Target, DUF1579 family protein from Burkholderiales: MMEANAAKFEKPGTEHRALDIFEGKWITHGTIHAVGGEKAAEMHAVDQYEWLPGGFFMVHHVDARMDGVPAQSIEVIGYDAGRGCYVTRSYDDKGSSAEFTARLEGDNWEIDGEPMRFRGAFKDNAATLSGTWEQLGDGGKWTPWIDIELRKVT
Starting binder: MSLKELMEEAEEEAKKSKNKIAVYRYKFLMSFGGYYLESLEANDLKKSPLYKIFRSQVKIVLKELKKR

The predicted pose of the binder on its target:
Amino acid sequence: MMEANAAKFEKPGTEHRALDIFEGKWITHGTIHAVGGEKAAEMHAVDQYEWLPGGFFMVHHVDARMDGVPAQSIEVIGYDAGRGCYVTRSYDDKGSSAEFTARLEGDNWEIDGEPMRFRGAFKDNAATLSGTWEQLGDGGKWTPWIDIELRKVT
Amino acid sequence: MSLKELMEEAEEEAKKSKNKIAVYRYKFLMSFGGYYLESLEANDLKKSPLYKIFRSQVKIVLKELKKR
């Protein structure tokens, strides 16, 4: 058997195993920020993370209702060693897709993209993930879009 | 002006806008909202907080797209 290229079969490493913190089912509540005199909207979801066989990719299923309207998606989280960060790819029930980068540093989970980013942290021995999706606004300032809190339901 | 008319105007302004941040926000609104917002209108949900928030966001982005 020859070692034909620079990339032989790699095993999942520390960065892949770090995603274990997500694995399981979470119940989510969120607030979609008002931008004027209207009321804030509410979001509720079931978020479920599971390993794809092999241990390289975490698959995140979102079953949400935004102000009562269904919104469903999947997100695949992988690690890009060349870039030194996670890469997420998501696909939703409206035919849209997105790619973001992400970092897990201590308890902080941060997702970066344009024009959206997430800033959040795990709490309560990883039983809670809370954070805010922000949108890039005029003048290069980030403003809140949705606050979320995920609670793990074993 | 209907949300659909606002979104159509925003699309035209985005093609010629030099405001890259506003174009990014327009694209985000379209990626999250286009069919979703039309579904809200079709289902007579114009009074919902989410519909009103999206309409306000489109108005803001349209104003920013038109800045020189």

Everything said here about structure and binding was computed, and none of it was measured in an assay.

### Mutant 1: L45W/Q57M

This mutant combined two substitutions, L45W in the loop between binder helices 2 and 3, and Q57M in helix 3. Together they were predicted to be strongly damaging, and the starting binder remained the baseline. There, L45 made only marginal contact with the target's V69, while Q57 lay against the target's V35 and W145. The model gave no reliable placement for the mutant, so its new contacts cannot be described. Both changes replaced one side chain with another of different size or polarity, but the pair does not show which one did the harm.

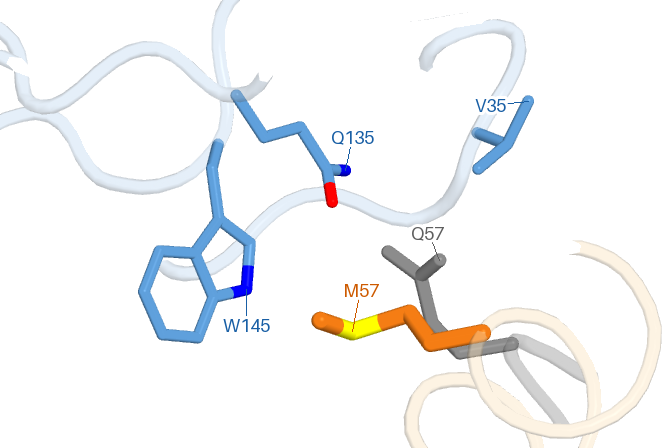
Close-up of Q57M, with the old side chain in gray, the new one in orange and target residues V35, Q135 and W145 in blue. Dashes in these pictures mark polar contacts in a single prediction; the description keeps to bonds found in a majority of the models.

### Mutant 2: P49M

P49M changed a single residue at the start of binder helix 3. It was expected to be a much weaker binder, and the baseline did not change. P49 had rested on the target's K39 and A41. No dependable pose was obtained with M49, so the loss cannot be traced to particular contacts. Since both residues are largely nonpolar, the longer, more flexible methionine may simply have suited this spot less well than the compact proline.

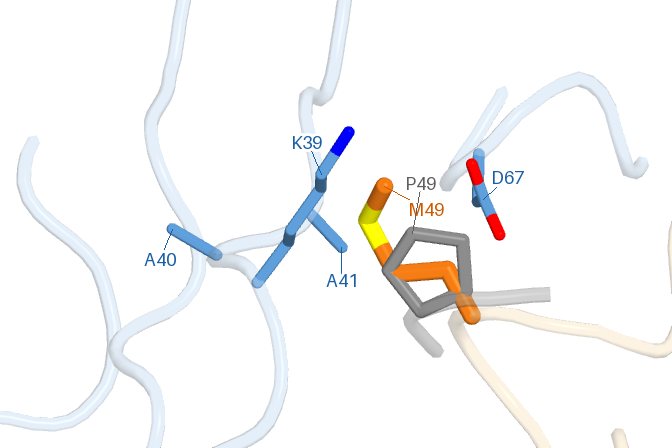
Close-up of P49M, laid onto the earlier design's pose, with target residues K39, A40, A41 and D67.

### Mutant 3: Y36F/F54Y

Here a hydroxyl group was removed from one aromatic residue and added to another: Y36F in helix 2 and F54Y in helix 3. The modelled interaction became much weaker, and the pair was not kept. In the baseline, the Y36 side chain hydrogen-bonded to the backbone of the target's M66 and packed against V69, whereas F54 had no lasting contact with the target. The mutant's pose was too uncertain to compare. Losing the Y36 hydrogen bond may have contributed, but F54Y was changed at the same time, so neither substitution can be blamed alone.

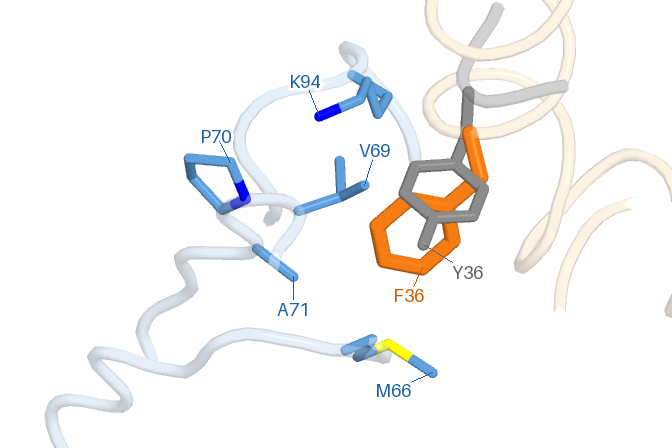
Close-up of Y36F, laid onto the earlier design's pose, with target residues M66, V69, P70, A71 and K94.

### Mutant 4: E64K

E64K reversed the charge of a residue late in binder helix 3. The substitution was predicted to be highly damaging, so E64 was retained. This was not an obvious result. E64 lay against the target's D138 with two negative charges close together, and a lysine might have been thought to relieve that repulsion. The mutant had no trustworthy pose, and the known contacts do not explain its poor ranking.

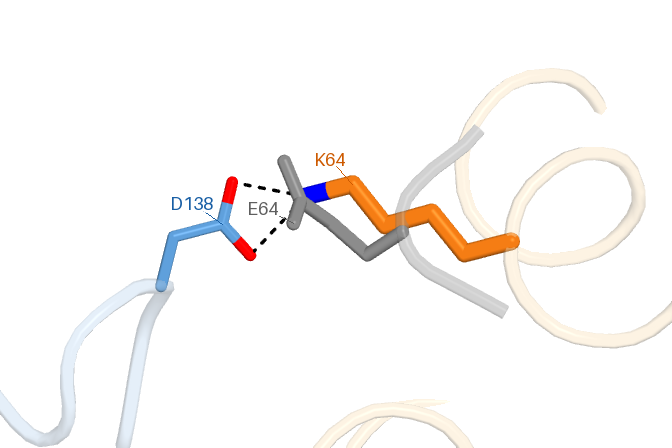
Close-up of E64K, with target residue D138.

### Mutant 5: Y24K/Y35H

Two tyrosines in helix 2 were replaced, giving Y24K and Y35H. The pair was predicted to be advantageous and became the new baseline. Y24 had packed against the target's E114 and P115; K24 kept both contacts and added a salt bridge to E114. Y35 had touched only K94, while H35 also reached D92, both packing against it and forming a hydrogen bond. Elsewhere, Y36 gained contact with the target's A71, and L50 lost its contact with I32. The likely benefit was a better match to the target's acidic residues, although the two substitutions were not separated.

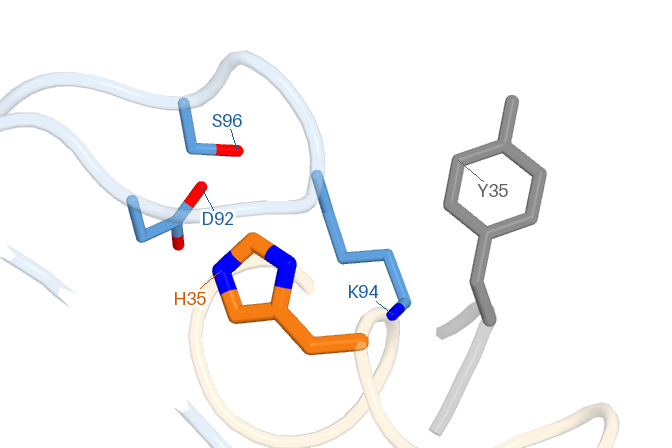
Close-up of Y35H, with the old binder laid onto the new pose, and target residues D92, K94 and S96.

### Mutant 6: K24L/F32Q

This mutant carried K24L and F32Q, both in helix 2. It was expected to be a far weaker binder, and the baseline stood. L24 still packed against the target's P115 but lost both its packing and its salt bridge with E114. F32 had sat against the target's M66 and W145; Q32 gave up both and only grazed D92. The hydrogen bond from H35 to D92 was lost as well. One substitution removed a charge and the other an aromatic ring, and their separate costs are unknown.

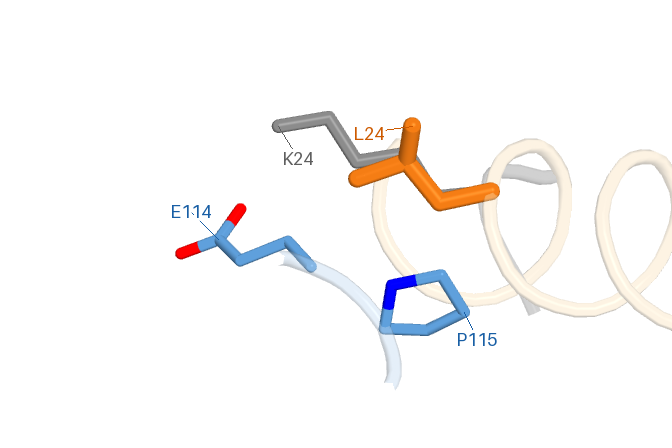
Close-up of K24L, with target residues E114 and P115.

### Mutant 7: Q57S

Q57S shortened one polar side chain in helix 3. The modelled interaction became much weaker, and Q57 stayed in the baseline. Q57 had packed against the target's V35 and W145 and hydrogen-bonded to Q135. S57 retained only a slight contact with V35. R25 gained packing against the target's G137, but H35 lost its hydrogen bond to D92. Serine was probably too short to replace what glutamine had reached.

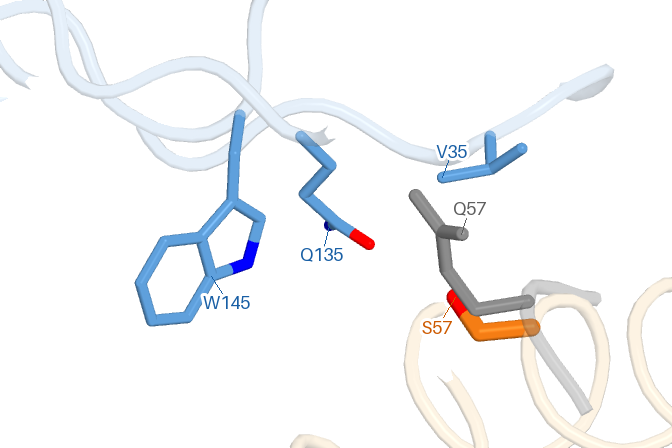
Close-up of Q57S, with target residues V35, Q135 and W145.

### Mutant 8: I21F/R25N

I21F and R25N altered two neighboring turns of helix 2. The combination was predicted to be damaging, though less severely than Q57S, and was not carried forward. F21 kept the packing of I21 against the target's L136. At position 25, arginine had packed against P115 and hydrogen-bonded to Q135; asparagine lost both contacts and instead hydrogen-bonded to the backbone of L136. Q57 also lost its contact with W145. The shorter reach of N25 is a plausible cause, but a contribution from I21F cannot be excluded.

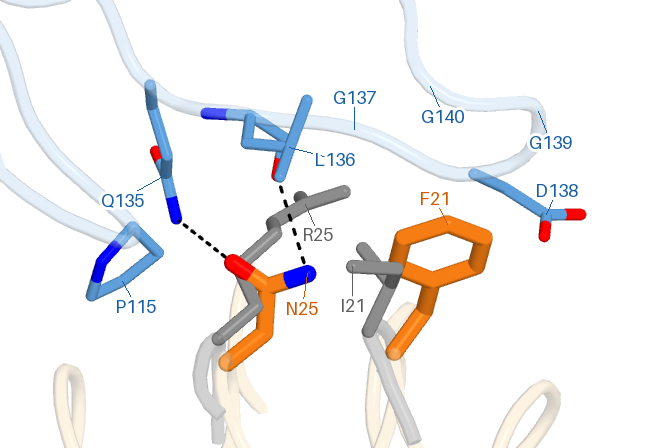
Close-up of R25N and I21F, with target residues P115, Q135, L136, G137, D138, G139 and G140.

### Mutant 9: L45R/E64F

This mutant paired L45R, in the loop, with E64F, in helix 3. It was expected to be a stronger binder, and both substitutions entered the baseline. L45 had contributed little beyond a faint contact with the target's V69. R45 formed a salt bridge with D67 and hydrogen-bonded to that residue's backbone. F64 kept the contact with D138 and added one with G137. R25, Y36 and L40 gained packing against the target's Q135, K94 and V69 respectively, while H35 lost its hydrogen bond to D92. The opposite charges of R45 and D67 offer a likely reason for part of the gain; the share due to E64F is unresolved.

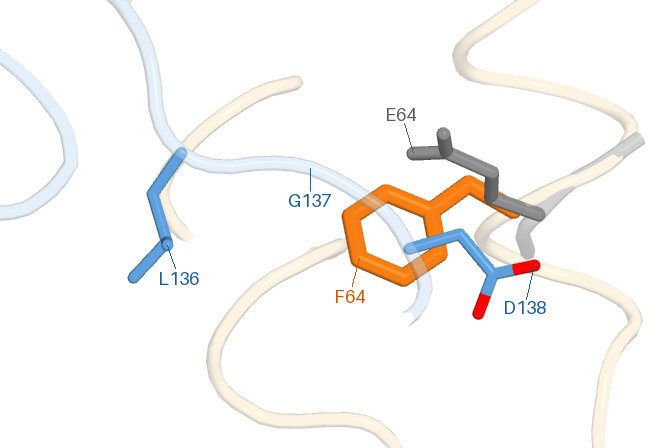
Close-up of E64F, with target residues L136, G137 and D138.

### Mutant 10: S31P

S31P placed a proline within helix 2. It was predicted to be severely damaging, and S31 was kept. The backbone of S31 had hydrogen-bonded to the target's S96. P31 lost that bond and packed against K94 instead, while R25 lost its packing against Q135. Proline is generally a poor fit within a helix, which may account for much of the penalty.

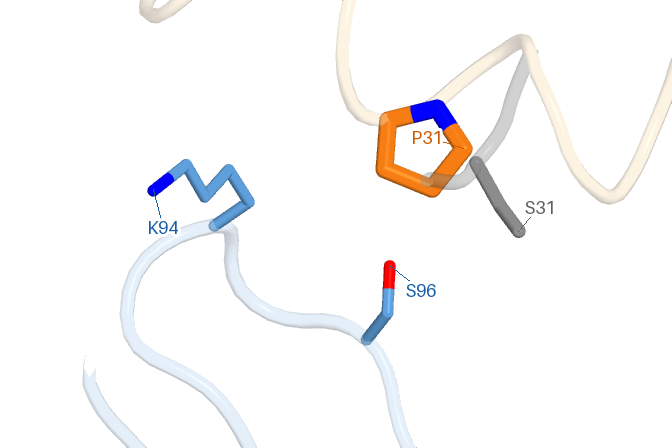
Close-up of S31P, with target residues K94 and S96.

### Mutant 11: I53A

I53A trimmed a hydrophobic side chain in helix 3. The mutant was expected to bind far more weakly, leaving the baseline unchanged. I53 had been surrounded by the target's I32, A34, E38, A40 and A41. No reliable pose was available for A53, but the much smaller alanine probably could not fill the same space.

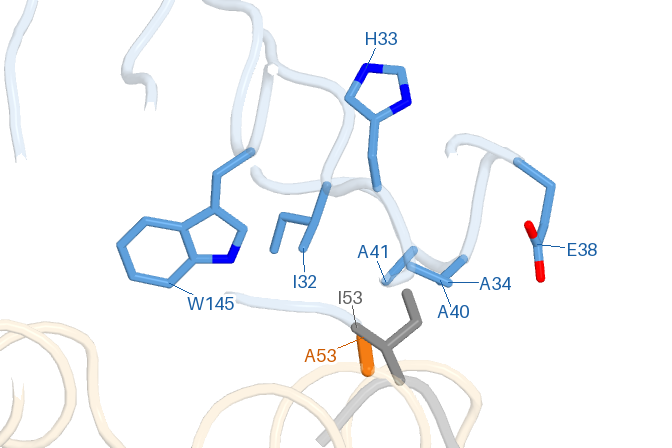
Close-up of I53A, with target residues I32, H33, A34, E38, A40, A41 and W145.

### Mutant 12: I21G

I21G removed the side chain of a helix 2 residue altogether. The modelled interaction weakened greatly, and I21 was retained. In the baseline it had packed against the target's E114 and L136. The mutant's position could not be modelled with confidence. The loss of hydrophobic bulk is the simplest explanation, since glycine has no side chain with which to replace those contacts.

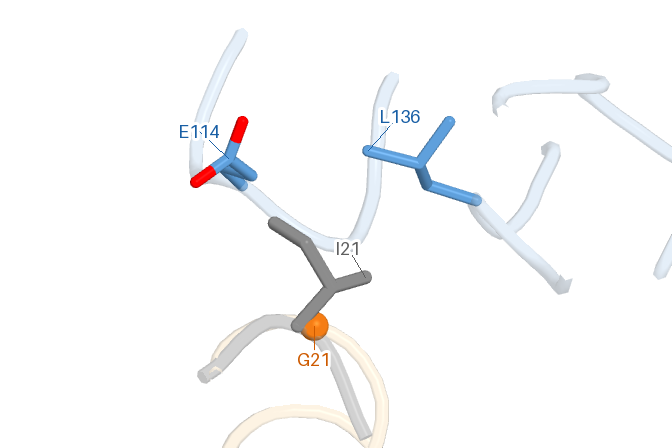
Close-up of I21G, laid onto the earlier design's pose, with target residues E114 and L136.

### Mutant 13: Y36F

Y36F, tested earlier alongside F54Y, was now made alone in the updated baseline. This time it was predicted to be advantageous, and F36 was carried forward. Y36 had packed against the target's M66, V69, A71 and K94, whereas F36 kept only V69. Other residues gained contacts: S31 hydrogen-bonded to S96, and H35 packed against A71 and hydrogen-bonded to D92. The less polar ring may suit V69, but the direct contacts alone do not explain the improvement. Nor can the earlier failure be assigned to F54Y, because the rest of the binder had also changed.

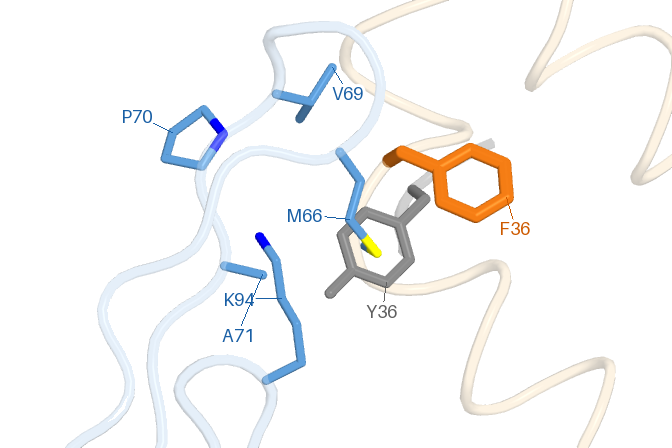
Close-up of Y36F, with target residues M66, V69, P70, A71 and K94.

### Mutant 14: H35M

H35M replaced the histidine introduced in helix 2. The substitution was predicted to be damaging, and H35 stayed. The histidine had packed against the target's M66, A71, D92 and K94 and hydrogen-bonded to D92 and D93. M35 still touched D92 and K94 but lost the other packing and both hydrogen bonds. A nonpolar side chain was probably a poor substitute beside two aspartates.

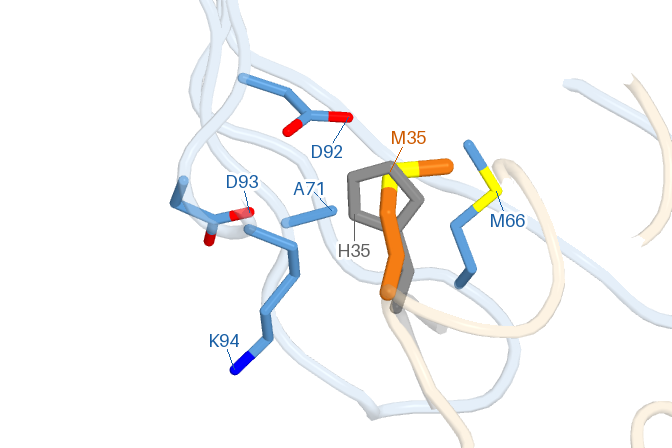
Close-up of H35M, with target residues M66, A71, D92, D93 and K94.

### Mutant 15: R25Q/F64E

R25Q in helix 2 was combined with F64E in helix 3, the latter restoring the original glutamate. The pair was expected to be a much weaker binder and was dropped. Q25 kept the hydrogen bond to the backbone of the target's L136 but lost both the packing and the hydrogen bond to Q135. E64 lost G137 and again placed a negative charge near D138. S56 exchanged a hydrogen bond to E38 for packing against V35, I53 lost its contact with E38, and S31 lost its hydrogen bond to S96. The renewed like-charge contact may have contributed, but the effects of the two substitutions remain entangled.

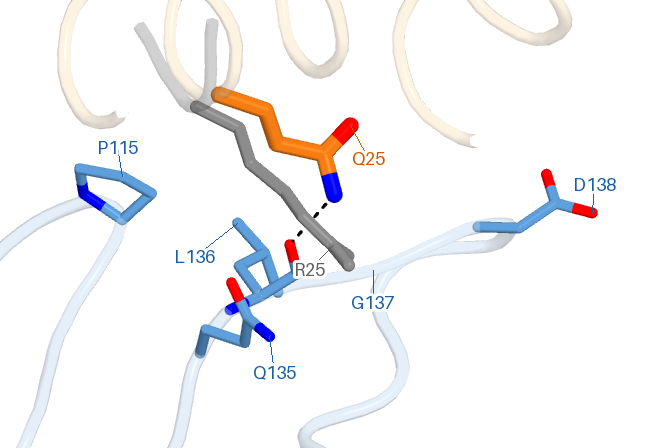
Close-up of R25Q, with target residues P115, Q135, L136, G137 and D138.

### Mutant 16: P49R/F64Q

This mutant joined P49R and F64Q, both in helix 3. It was predicted to be damaging, and neither substitution was adopted. R49 still packed against the target's K39 and A41, and it gained hydrogen bonds from its side chain to the backbone of A40 and from its own backbone to D67. It also brought a positive charge close to K39. Q64 kept D138 but lost G137. L50 gained contact with I32, while R45 lost its salt bridge and hydrogen bond to D67, and R25 lost its hydrogen bond to the backbone of L136. Repulsion between R49 and K39 may have offset the new bonds, though F64Q could also have contributed.

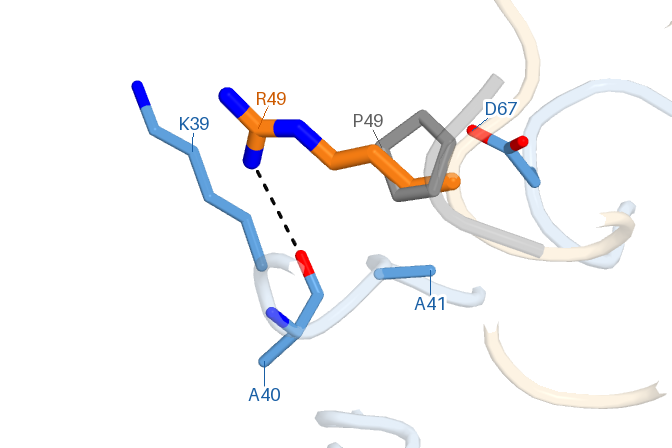
Close-up of P49R, with target residues K39, A40, A41 and D67.

### The final design and what the target favors

The best design overall was the Y36F mutant of the updated baseline, which carried Y24K, Y35H, Y36F, L45R and E64F. It was predicted to be a far stronger binder than the starting design.

Final binder: MSLKELMEEAEEEAKKSKNKIAVKRYKFLMSFGGHFLESLEANDRKKSPLYKIFRSQVKIVLKFLKKR

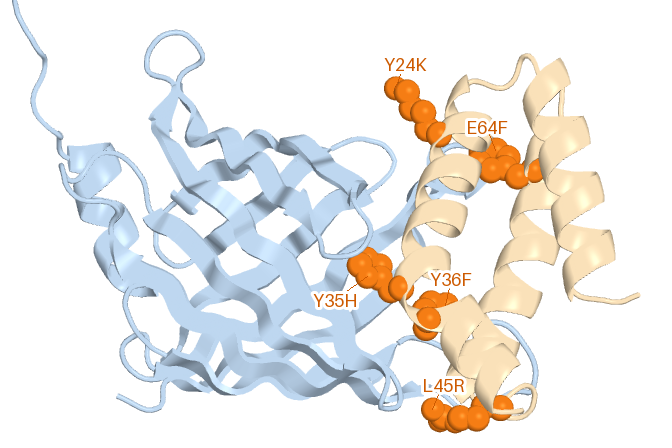
The whole final complex, with the target in pale blue, the binder in pale orange and the side chains that differ from the start shown as orange spheres.

The predictions favored hydrophobic bulk at I21 and I53: I21G and I53A, each tested alone, were both strongly damaging. I21 faced the target's L136, and I53 filled a site bounded by I32, A34, E38, A40 and A41. Position 57 favored glutamine, which reached V35 and W145; serine was clearly too little, while the evidence against methionine came only from a pair. At position 49, compact proline was preferred. Methionine failed alone, and arginine failed alongside F64Q.

Around the target's acidic residues, the better designs carried complementary partners: K24 for E114, R45 for D67 and H35 for D92 and D93. The loss seen with H35M supports a polar side chain at position 35. The benefits of K24 and R45 are less certain, because each arrived with another substitution. R25 also appeared useful near Q135 and L136, but both of its replacements were tested in pairs.

F36 was favored beside V69 in the later baseline. F64 was the preferred residue next to G137 and D138, although no test isolated its benefit, and the failure of E64K warns against relying on charge alone there. F32 contacted M66 and W145, and its only replacement, glutamine, was also tested in a pair.

The predictions therefore advise against trimming the hydrophobic contacts, shortening Q57, placing proline at position 31 or enlarging P49. They also give reason for caution about adding positive charge near K39 or negative charge near D138.